Mutating a minibinder against a BrnT family toxin

The target was a BrnT family toxin from Pseudomonadota.

Target sequence: MQFTCNSIKNEINIRDRCLPLLAAQVMFNSDMVVREDTRKAYPERRFIGYNTIDGRLMVVVFCIPADDHIHIISFRKANRREQTKFENQSF

Starting binder sequence: MSRREELKELMRAYAEAYEKFGSDPGGREFLFLAAKGFLTFMFRGDKGKARRIIRRMEKSDKYHNYRYSPEYREFYRELIRLLKRLAQ

Predicted starting complex, target first:
Amino acid sequence: MQFTCNSIKNEINIRDRCLPLLAAQVMFNSDMVVREDTRKAYPERRFIGYNTIDGRLMVVVFCIPADDHIHIISFRKANRREQTKFENQSF
Amino acid sequence: MSRREELKELMRAYAEAYEKFGSDPGGREFLFLAAKGFLTFMFRGDKGKARRIIRRMEKSDKYHNYRYSPEYREFYRELIRLLKRLAQ
Repeated sequence: MQFTCNSIKNEINIRDRCLPLLAAQVMFNSDMVVREDTRKAYPERRFIGYNTIDGRLMVVVFCIPADDHIHIISFRKANRREQTKFENQSF
Repeated sequence: MSRREELKELMRAYAEAYEKFGSDPGGREFLFLAAKGFLTFMFRGDKGKARRIIRRMEKSDKYHNYRYSPEYREFYRELIRLLKRLAQ
């Protein structure tokens, strides 16, 4: 499995969030909850993944350009609304 | 240097490493452990867990140092050094 990202977006994410985009690779396991992102008409299919890493709910936005290739678009901590929704769905 | 700046230094080194070695299975394993290490530290401040991850990285480095260029070895050492500094 190959992970890629845009280098400028990666630097911004490190600057603003202290998170390199490619660290999102730790989220990609069978526990990740995935939804397709249909909020906009993107030129490619985009997905939103949710997974708990060391007790922190994390959110990743990604696309799949090819088999065995995941392109990371954003990586961040979940906000309070997302945390509440995730907790309610775990029952 | 502040904790926040030390963390950013490690994260930039991680990003550069991924560009150079992320296509290699052994490189990906090492980079996965490095990511676990700094995320664990950032989210929990757990020095004990960070030390355990560093030991796993050092074991992985041993196997890969026999197979890879001096540049690859220097890179692995740098990530371990930065993570150790953060965990002090």

All structures and outcomes here were computed, and none was confirmed by experiment.

The first design made the mutation Phe38Tyr in the binder's second helix, where phenylalanine rested against target Pro20 and Ala23. With it, affinity was predicted to decrease, so the starting binder remained the baseline, the best design so far. The variant could not be placed reliably on the target. Tyrosine adds only a hydroxyl, which may have been hard to accommodate against these nonpolar residues.

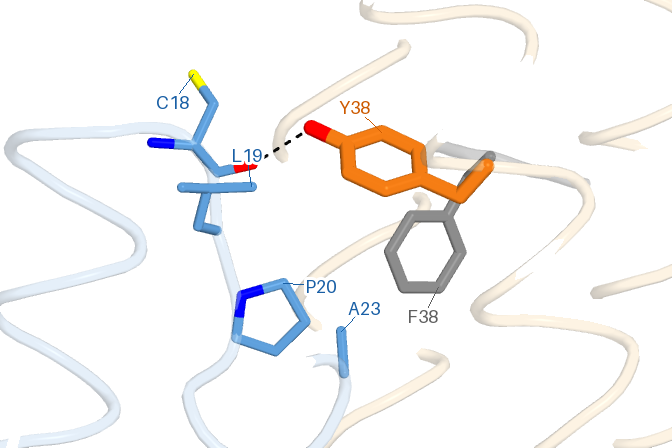
Phe38Tyr near target Pro20 and Ala23, with the old side chain gray, the new one orange and target residues blue. Only one of the repeated predictions is pictured each time, with dashes for its possible hydrogen bonds; a bond that most other predictions lack is treated as absent in the text.

Phe43Asn replaced a second-helix ring that lay against target Ile53, Arg56, Met58 and Lys77. Its predicted binding fell far short of the baseline, and its position on the target was uncertain. Arginine and lysine have long hydrocarbon stems, so this patch is greasier than its charges suggest, and a short, polar asparagine probably covered it poorly.

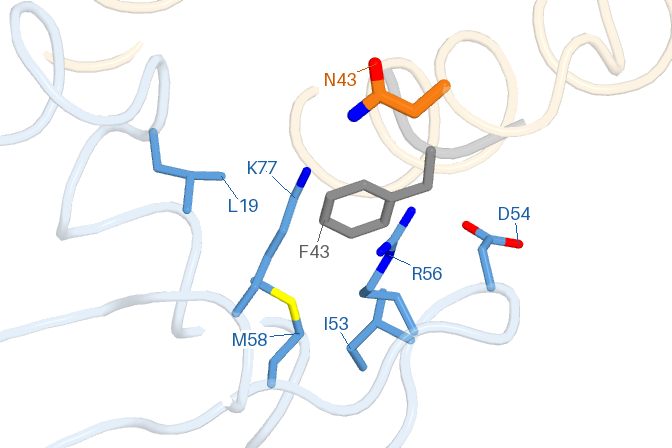
Phe43Asn overlaid on the baseline pose, near target Ile53, Arg56, Met58 and Lys77.

Met42Gln+Lys59Ala changed a methionine touching target Cys18 and Leu19, and a third-helix lysine with no steady target contact. Predicted engagement intensified, and this design became the baseline. Gln42 only grazed target Arg17, Cys18 and Leu19, while Ala59 made no lasting contact. The contacts did not explain the gain, and neither mutation could be credited alone.

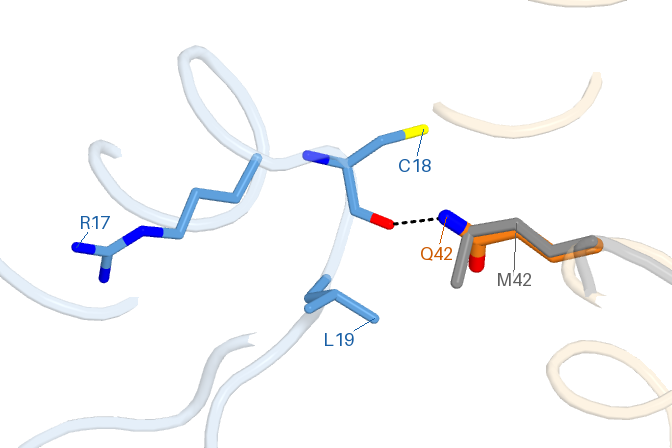
Met42Gln beside target Arg17, Cys18 and Leu19.

Phe43Val returned to the ring over the target's Ile53 patch, which now also reached target Leu19. The prediction was a large setback, with no trustworthy binding arrangement. Valine is hydrophobic but short, suggesting that this position needed reach as well as nonpolar character.

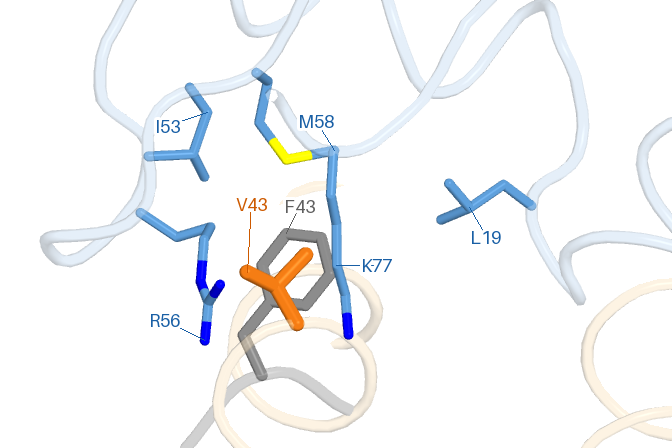
Phe43Val near target Leu19, Ile53, Arg56, Met58 and Lys77.

Arg12Ser+Phe43Leu altered the same ring along with a first-helix arginine that touched target Ile14 and formed a salt bridge, a pairing of opposite charges, with target Glu11. Affinity was expected to drop sharply, and the modelled complex was unreliable. Serine cannot form that bridge, and leucine is smaller than phenylalanine, but this design could not separate the two effects.

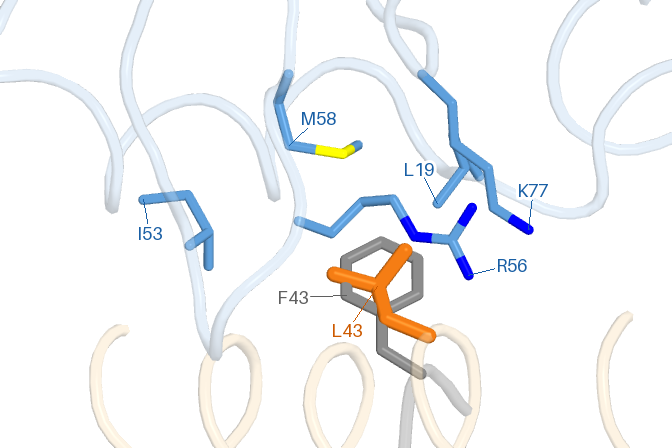
Phe43Leu near target Leu19, Ile53, Arg56, Met58 and Lys77.

Arg12Phe+Tyr14His+Phe43His changed both positions again, plus a first-helix tyrosine that touched target Pro20 and Leu22 and hydrogen-bonded to target Gln25. In the prediction, it badly underperformed the baseline and found no definite placement. Removing the salt bridge or putting smaller, more polar rings against nonpolar surfaces could each have contributed.

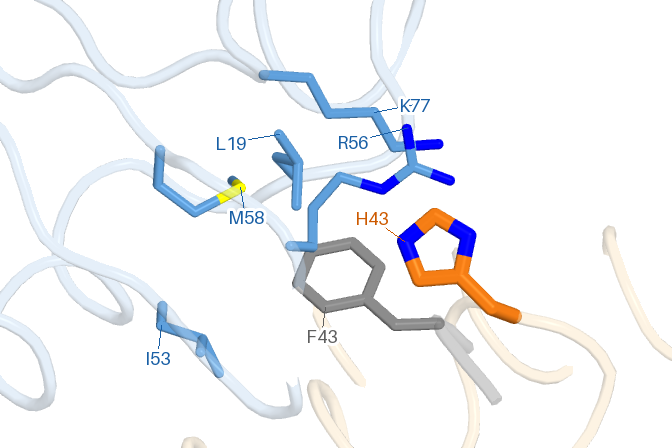
Phe43His overlaid on the baseline pose, near target Ile53, Arg56, Met58 and Lys77.

Arg28Met+Gln42Val replaced two lightly engaged second-helix residues: Arg28 brushed target Met1 and Gln25, and Gln42 brushed target Arg17, Cys18 and Leu19. Computed engagement faded greatly. Met28 settled against target Met1, while Val42 skimmed target Cys18, Leu19 and Lys77. Both mutations removed side chains capable of hydrogen bonding, but such modest contact changes did not explain so large a loss.

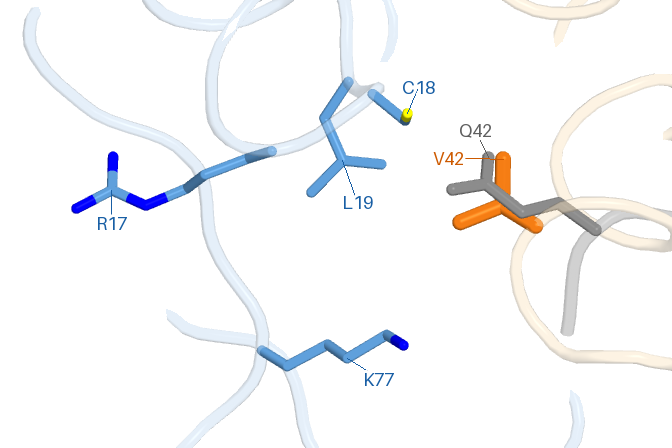
Gln42Val near target Arg17, Cys18, Leu19 and Lys77.

Arg12Lys+Glu19Ser+Lys49Asp involved the arginine paired with target Glu11, a first-helix glutamate without steady target contact, and a third-helix lysine paired with target Asp54. The result was a major predicted setback, with the binder's location in doubt. Lys12 kept a positive charge, but Asp49 put a negative one where it might repel target Asp54, a plausible though untested cause.

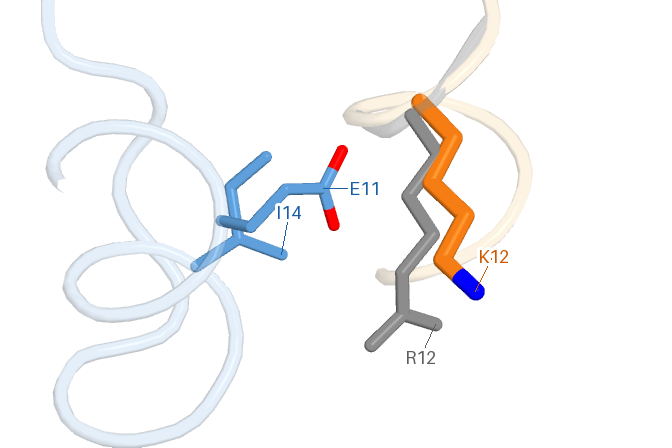
Arg12Lys near target Glu11 and Ile14.

Glu19Asn+Phe32Met+Phe38Tyr changed that glutamate and two second-helix rings, Phe32 against target Gln25 and Val26, and Phe38 against target Pro20 and Ala23. Affinity was predicted to decrease steeply, and no dependable complex emerged. Phe38Tyr had already been unfavorable alone, and trading a flat ring for flexible methionine may have added to the cost.

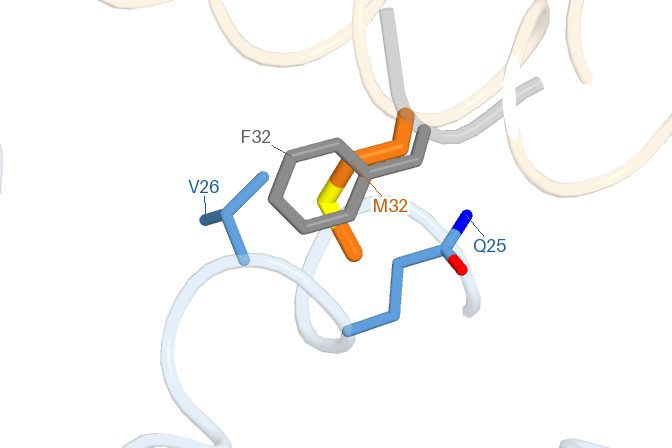
Phe32Met near target Gln25 and Val26.

In Arg4Tyr+Tyr14Ser+Leu31His, the first-helix arginine had touched target Cys18, the tyrosine had met target Pro20, Leu22 and Gln25, and the second-helix leucine had grazed target Gln25. Modelled binding trailed the baseline by a wide margin, with no clear docking position. Serine probably could not replace the tyrosine's ring or reach, although the other mutations may also have mattered.

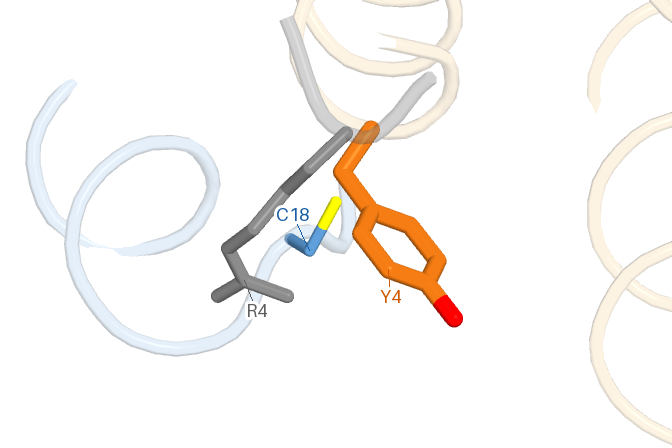
Arg4Tyr overlaid on the baseline pose, near target Cys18.

Phe32Ile changed only the ring lying against target Gln25 and Val26. Predicted engagement weakened greatly, and the arrangement became uncertain. Isoleucine is also hydrophobic, so shape was the likelier issue: a branched side chain cannot offer the broad face of an aromatic ring.

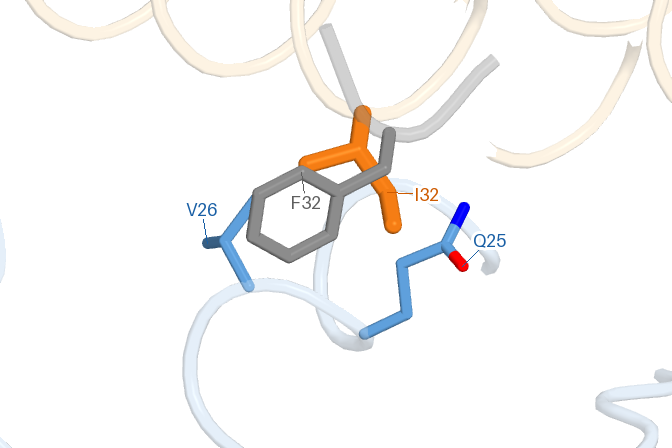
Phe32Ile near target Gln25 and Val26.

Phe32Leu+Phe43Glu+Arg44Ala replaced that ring, the ring over the target's Ile53 patch, and a second-helix arginine that lay against target Asp54 and hydrogen-bonded to its backbone. This was a severe computed setback, leaving no credible placement. Glutamate might seem suited to target Arg56 and Lys77, but burying its charge beside target Ile53 and Met58 could be costly. The other two losses kept the cause ambiguous.

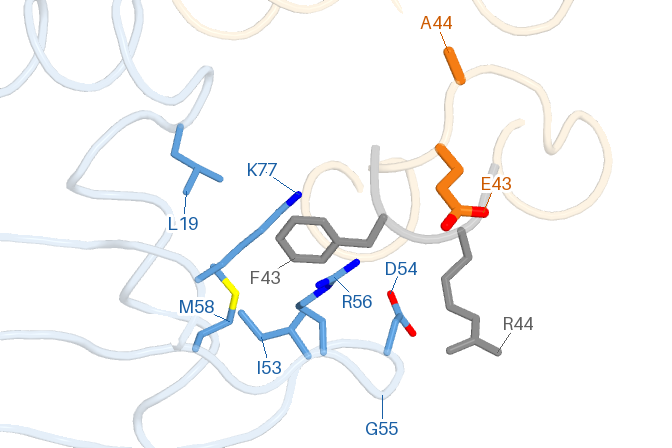
Phe43Glu+Arg44Ala overlaid on the baseline pose, near target Ile53, Asp54, Arg56, Met58 and Lys77.

Tyr14Glu changed only the tyrosine that touched target Pro20 and Leu22 and hydrogen-bonded to target Gln25. Affinity was expected to fall a long way, and the binder could not be positioned with confidence. Glutamate can accept hydrogen bonds but lacks a nonpolar ring. As with histidine and serine, it probably could not do both of tyrosine's jobs.

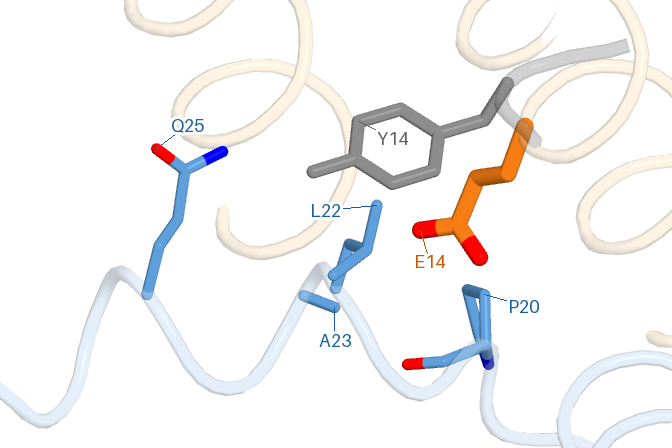
Tyr14Glu overlaid on the baseline pose, near target Pro20, Leu22, Ala23 and Gln25.

Arg12Val+Thr40Tyr+Gln42Phe replaced the arginine paired with target Glu11, a second-helix threonine hydrogen-bonded to target Asp54, and the glutamine near target Arg17, Cys18 and Leu19. Predicted binding lagged far behind the baseline, and the structure of the complex was doubtful. Valine could not keep the salt bridge, and the two new rings may have crowded the interface.

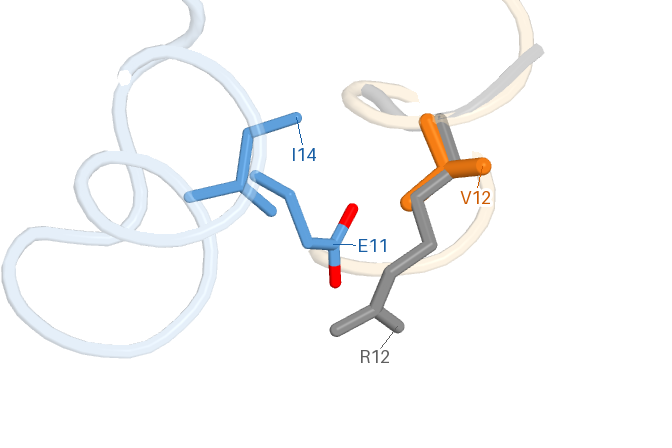
Arg12Val near target Glu11 and Ile14.

Leu39Phe enlarged a second-helix residue that touched target Ile53. Engagement was predicted to diminish greatly. Yet the new ring reached target Leu19, Ala23, Val26 and Phe75 as well as Ile53, so the contacts alone did not explain the result. Its bulk may have disturbed the fit of its neighbors, and touching more of the target was no guarantee of a better design.

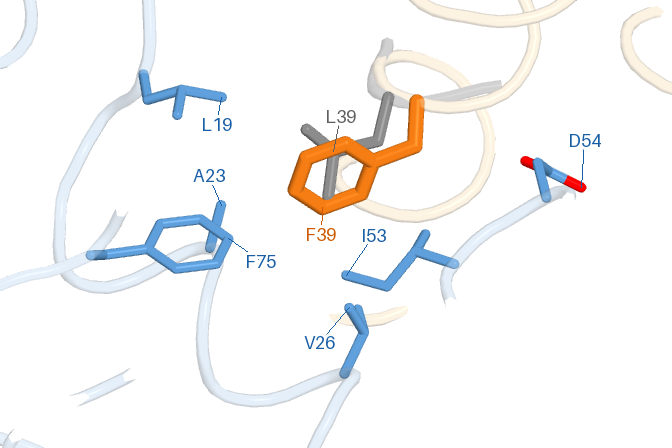
Leu39Phe among target Leu19, Ala23, Val26, Ile53 and Phe75.

Met11Ala shortened a first-helix residue lying against target Ile14, Cys18 and Pro20. It was a predicted improvement and became the baseline, joining Gln42 and Ala59. Alanine still touched target Ile14 and Pro20. Binder Arg4 gained a hydrogen bond to the backbone of target Arg15 as binder Lys8 lost its own, and binder Phe38 reached target Leu19 while binder Phe43 left target Ile53. The small, helix-favoring side chain may have let the binder settle more comfortably.

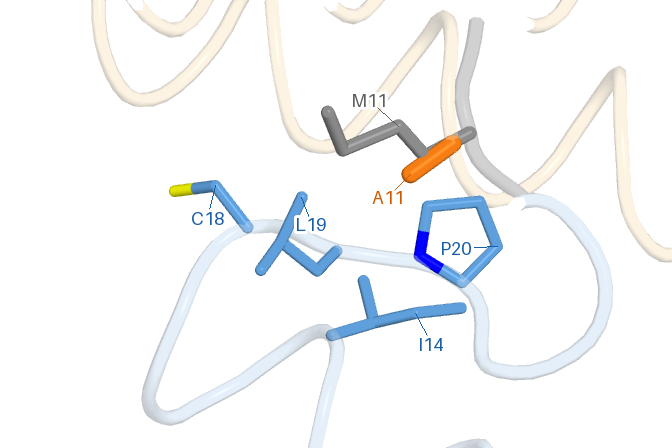
Met11Ala near target Ile14, Cys18, Leu19 and Pro20.

Thr40Ala+Gln42Lys+Phe43Leu changed three second-helix residues. Thr40 hydrogen-bonded to target Asp54, Gln42 now touched target Leu19 and hydrogen-bonded to the backbone of target Arg17, and Phe43 lay against target Arg56, Met58 and Lys77. Affinity was predicted to increase, and all three mutations entered the baseline.

Ala40 bonded to target Asp54 through its own backbone. Lys42 kept the bond to target Arg17 and lay along target Cys18 and Leu19, despite the like charge of target Lys77 nearby. Leu43 kept the ring's contacts and regained target Ile53, while binder Phe38 lost target Leu19. No mutation could be credited alone, but leucine was evidently tolerated here, so the earlier Arg12Ser+Phe43Leu loss probably reflected the serine or the different surrounding residues.

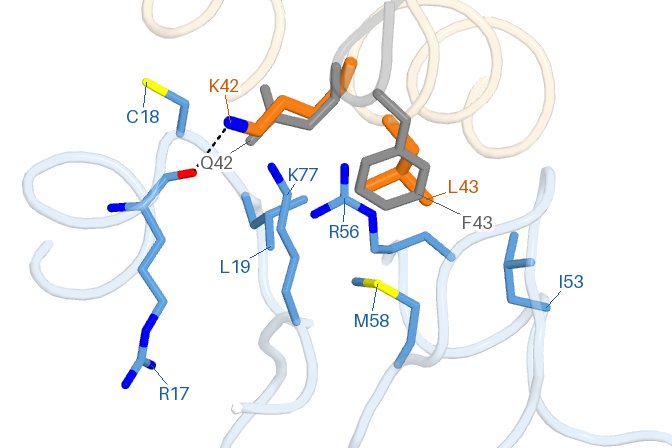
Gln42Lys+Phe43Leu near target Arg17, Cys18, Leu19, Ile53, Arg56, Met58 and Lys77.

Arg4Glu+Ala11Asp+Tyr18Glu altered the first helix. Arg4 touched target Cys18 and hydrogen-bonded to the backbone of target Arg15 and Asp16, Ala11 met target Ile14 and Pro20, and Tyr18 rested on target Phe3 and Leu22. Computed binding was far poorer than the baseline's, with no secure placement. Glutamate cannot donate arginine's hydrogen bonds, and the other two acids would have faced nonpolar surfaces, so any of them could have hurt.

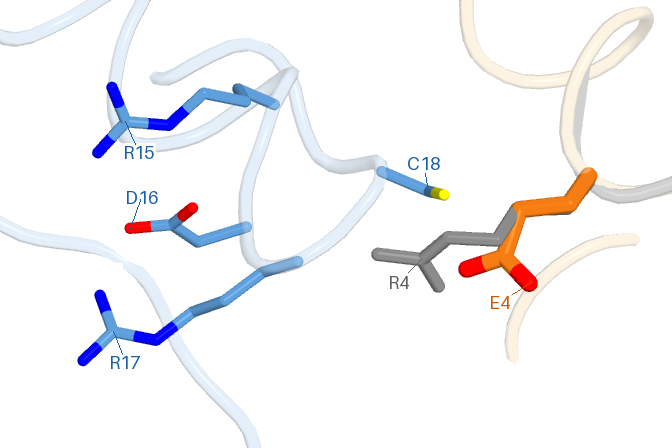
Arg4Glu overlaid on the baseline pose, near target Arg15, Asp16, Arg17 and Cys18.

Tyr18Phe+Leu39Glu changed the tyrosine on target Phe3 and Leu22 and the leucine now touching target Val26 and Phe75. Predicted engagement dropped heavily, and the binder's position was unresolved. Phenylalanine preserved the ring at position 18, making a charge in the hydrophobic site at 39 the likelier cause, though neither mutation was tested alone.

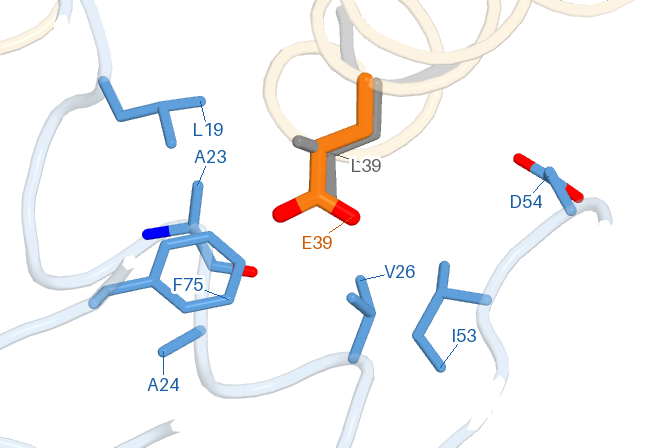
Leu39Glu near target Leu19, Ala23, Val26, Ile53 and Phe75.

The best design overall therefore carried Met11Ala+Thr40Ala+Met42Lys+Phe43Leu+Lys59Ala relative to the start. It was predicted to bind far better than the starting binder, with a confidently modelled interface.

Final binder sequence: MSRREELKELARAYAEAYEKFGSDPGGREFLFLAAKGFLAFKLRGDKGKARRIIRRMEASDKYHNYRYSPEYREFYRELIRLLKRLAQ

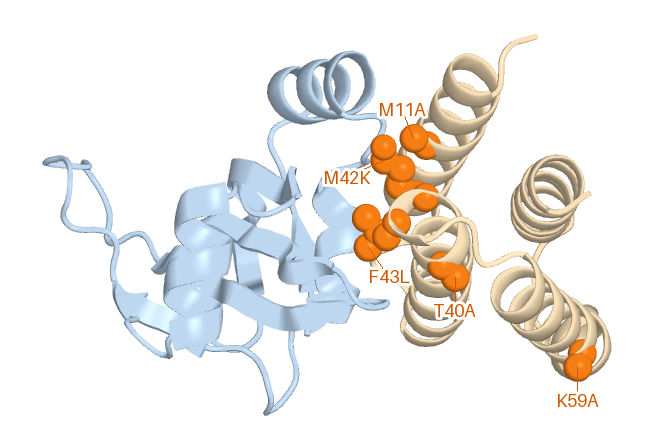
The final complex, with the target pale blue, the binder pale orange and side chains that differ from the start as orange spheres.

Against this target, the predictions favored a closely fitted nonpolar core on the binder's first two helices. They preferred Tyr14 against target Pro20, Leu22 and Gln25, Phe32 against target Gln25 and Val26, and Phe38 against target Pro20. Position 11 did better small, as alanine facing target Ile14 and Pro20, and position 39 suited leucine by target Val26 and Phe75. Position 43 called for a sizeable hydrophobic residue, phenylalanine or, in the final setting, leucine, over target Ile53, Arg56, Met58 and Lys77.

Other preferences rested on combined mutations and were less certain. The best design kept the Tyr18 ring on target Phe3 and Leu22, and used long polar side chains around the core: Arg4 and Lys42 to reach the target backbone, and Arg12 and Lys49 to pair with target Glu11 and Asp54. Alanine sufficed at position 40. The predictions argued against acids facing nonpolar patches, short side chains at 43, a branched replacement for the ring at 32, an added hydroxyl at 38 and aromatic bulk at 39.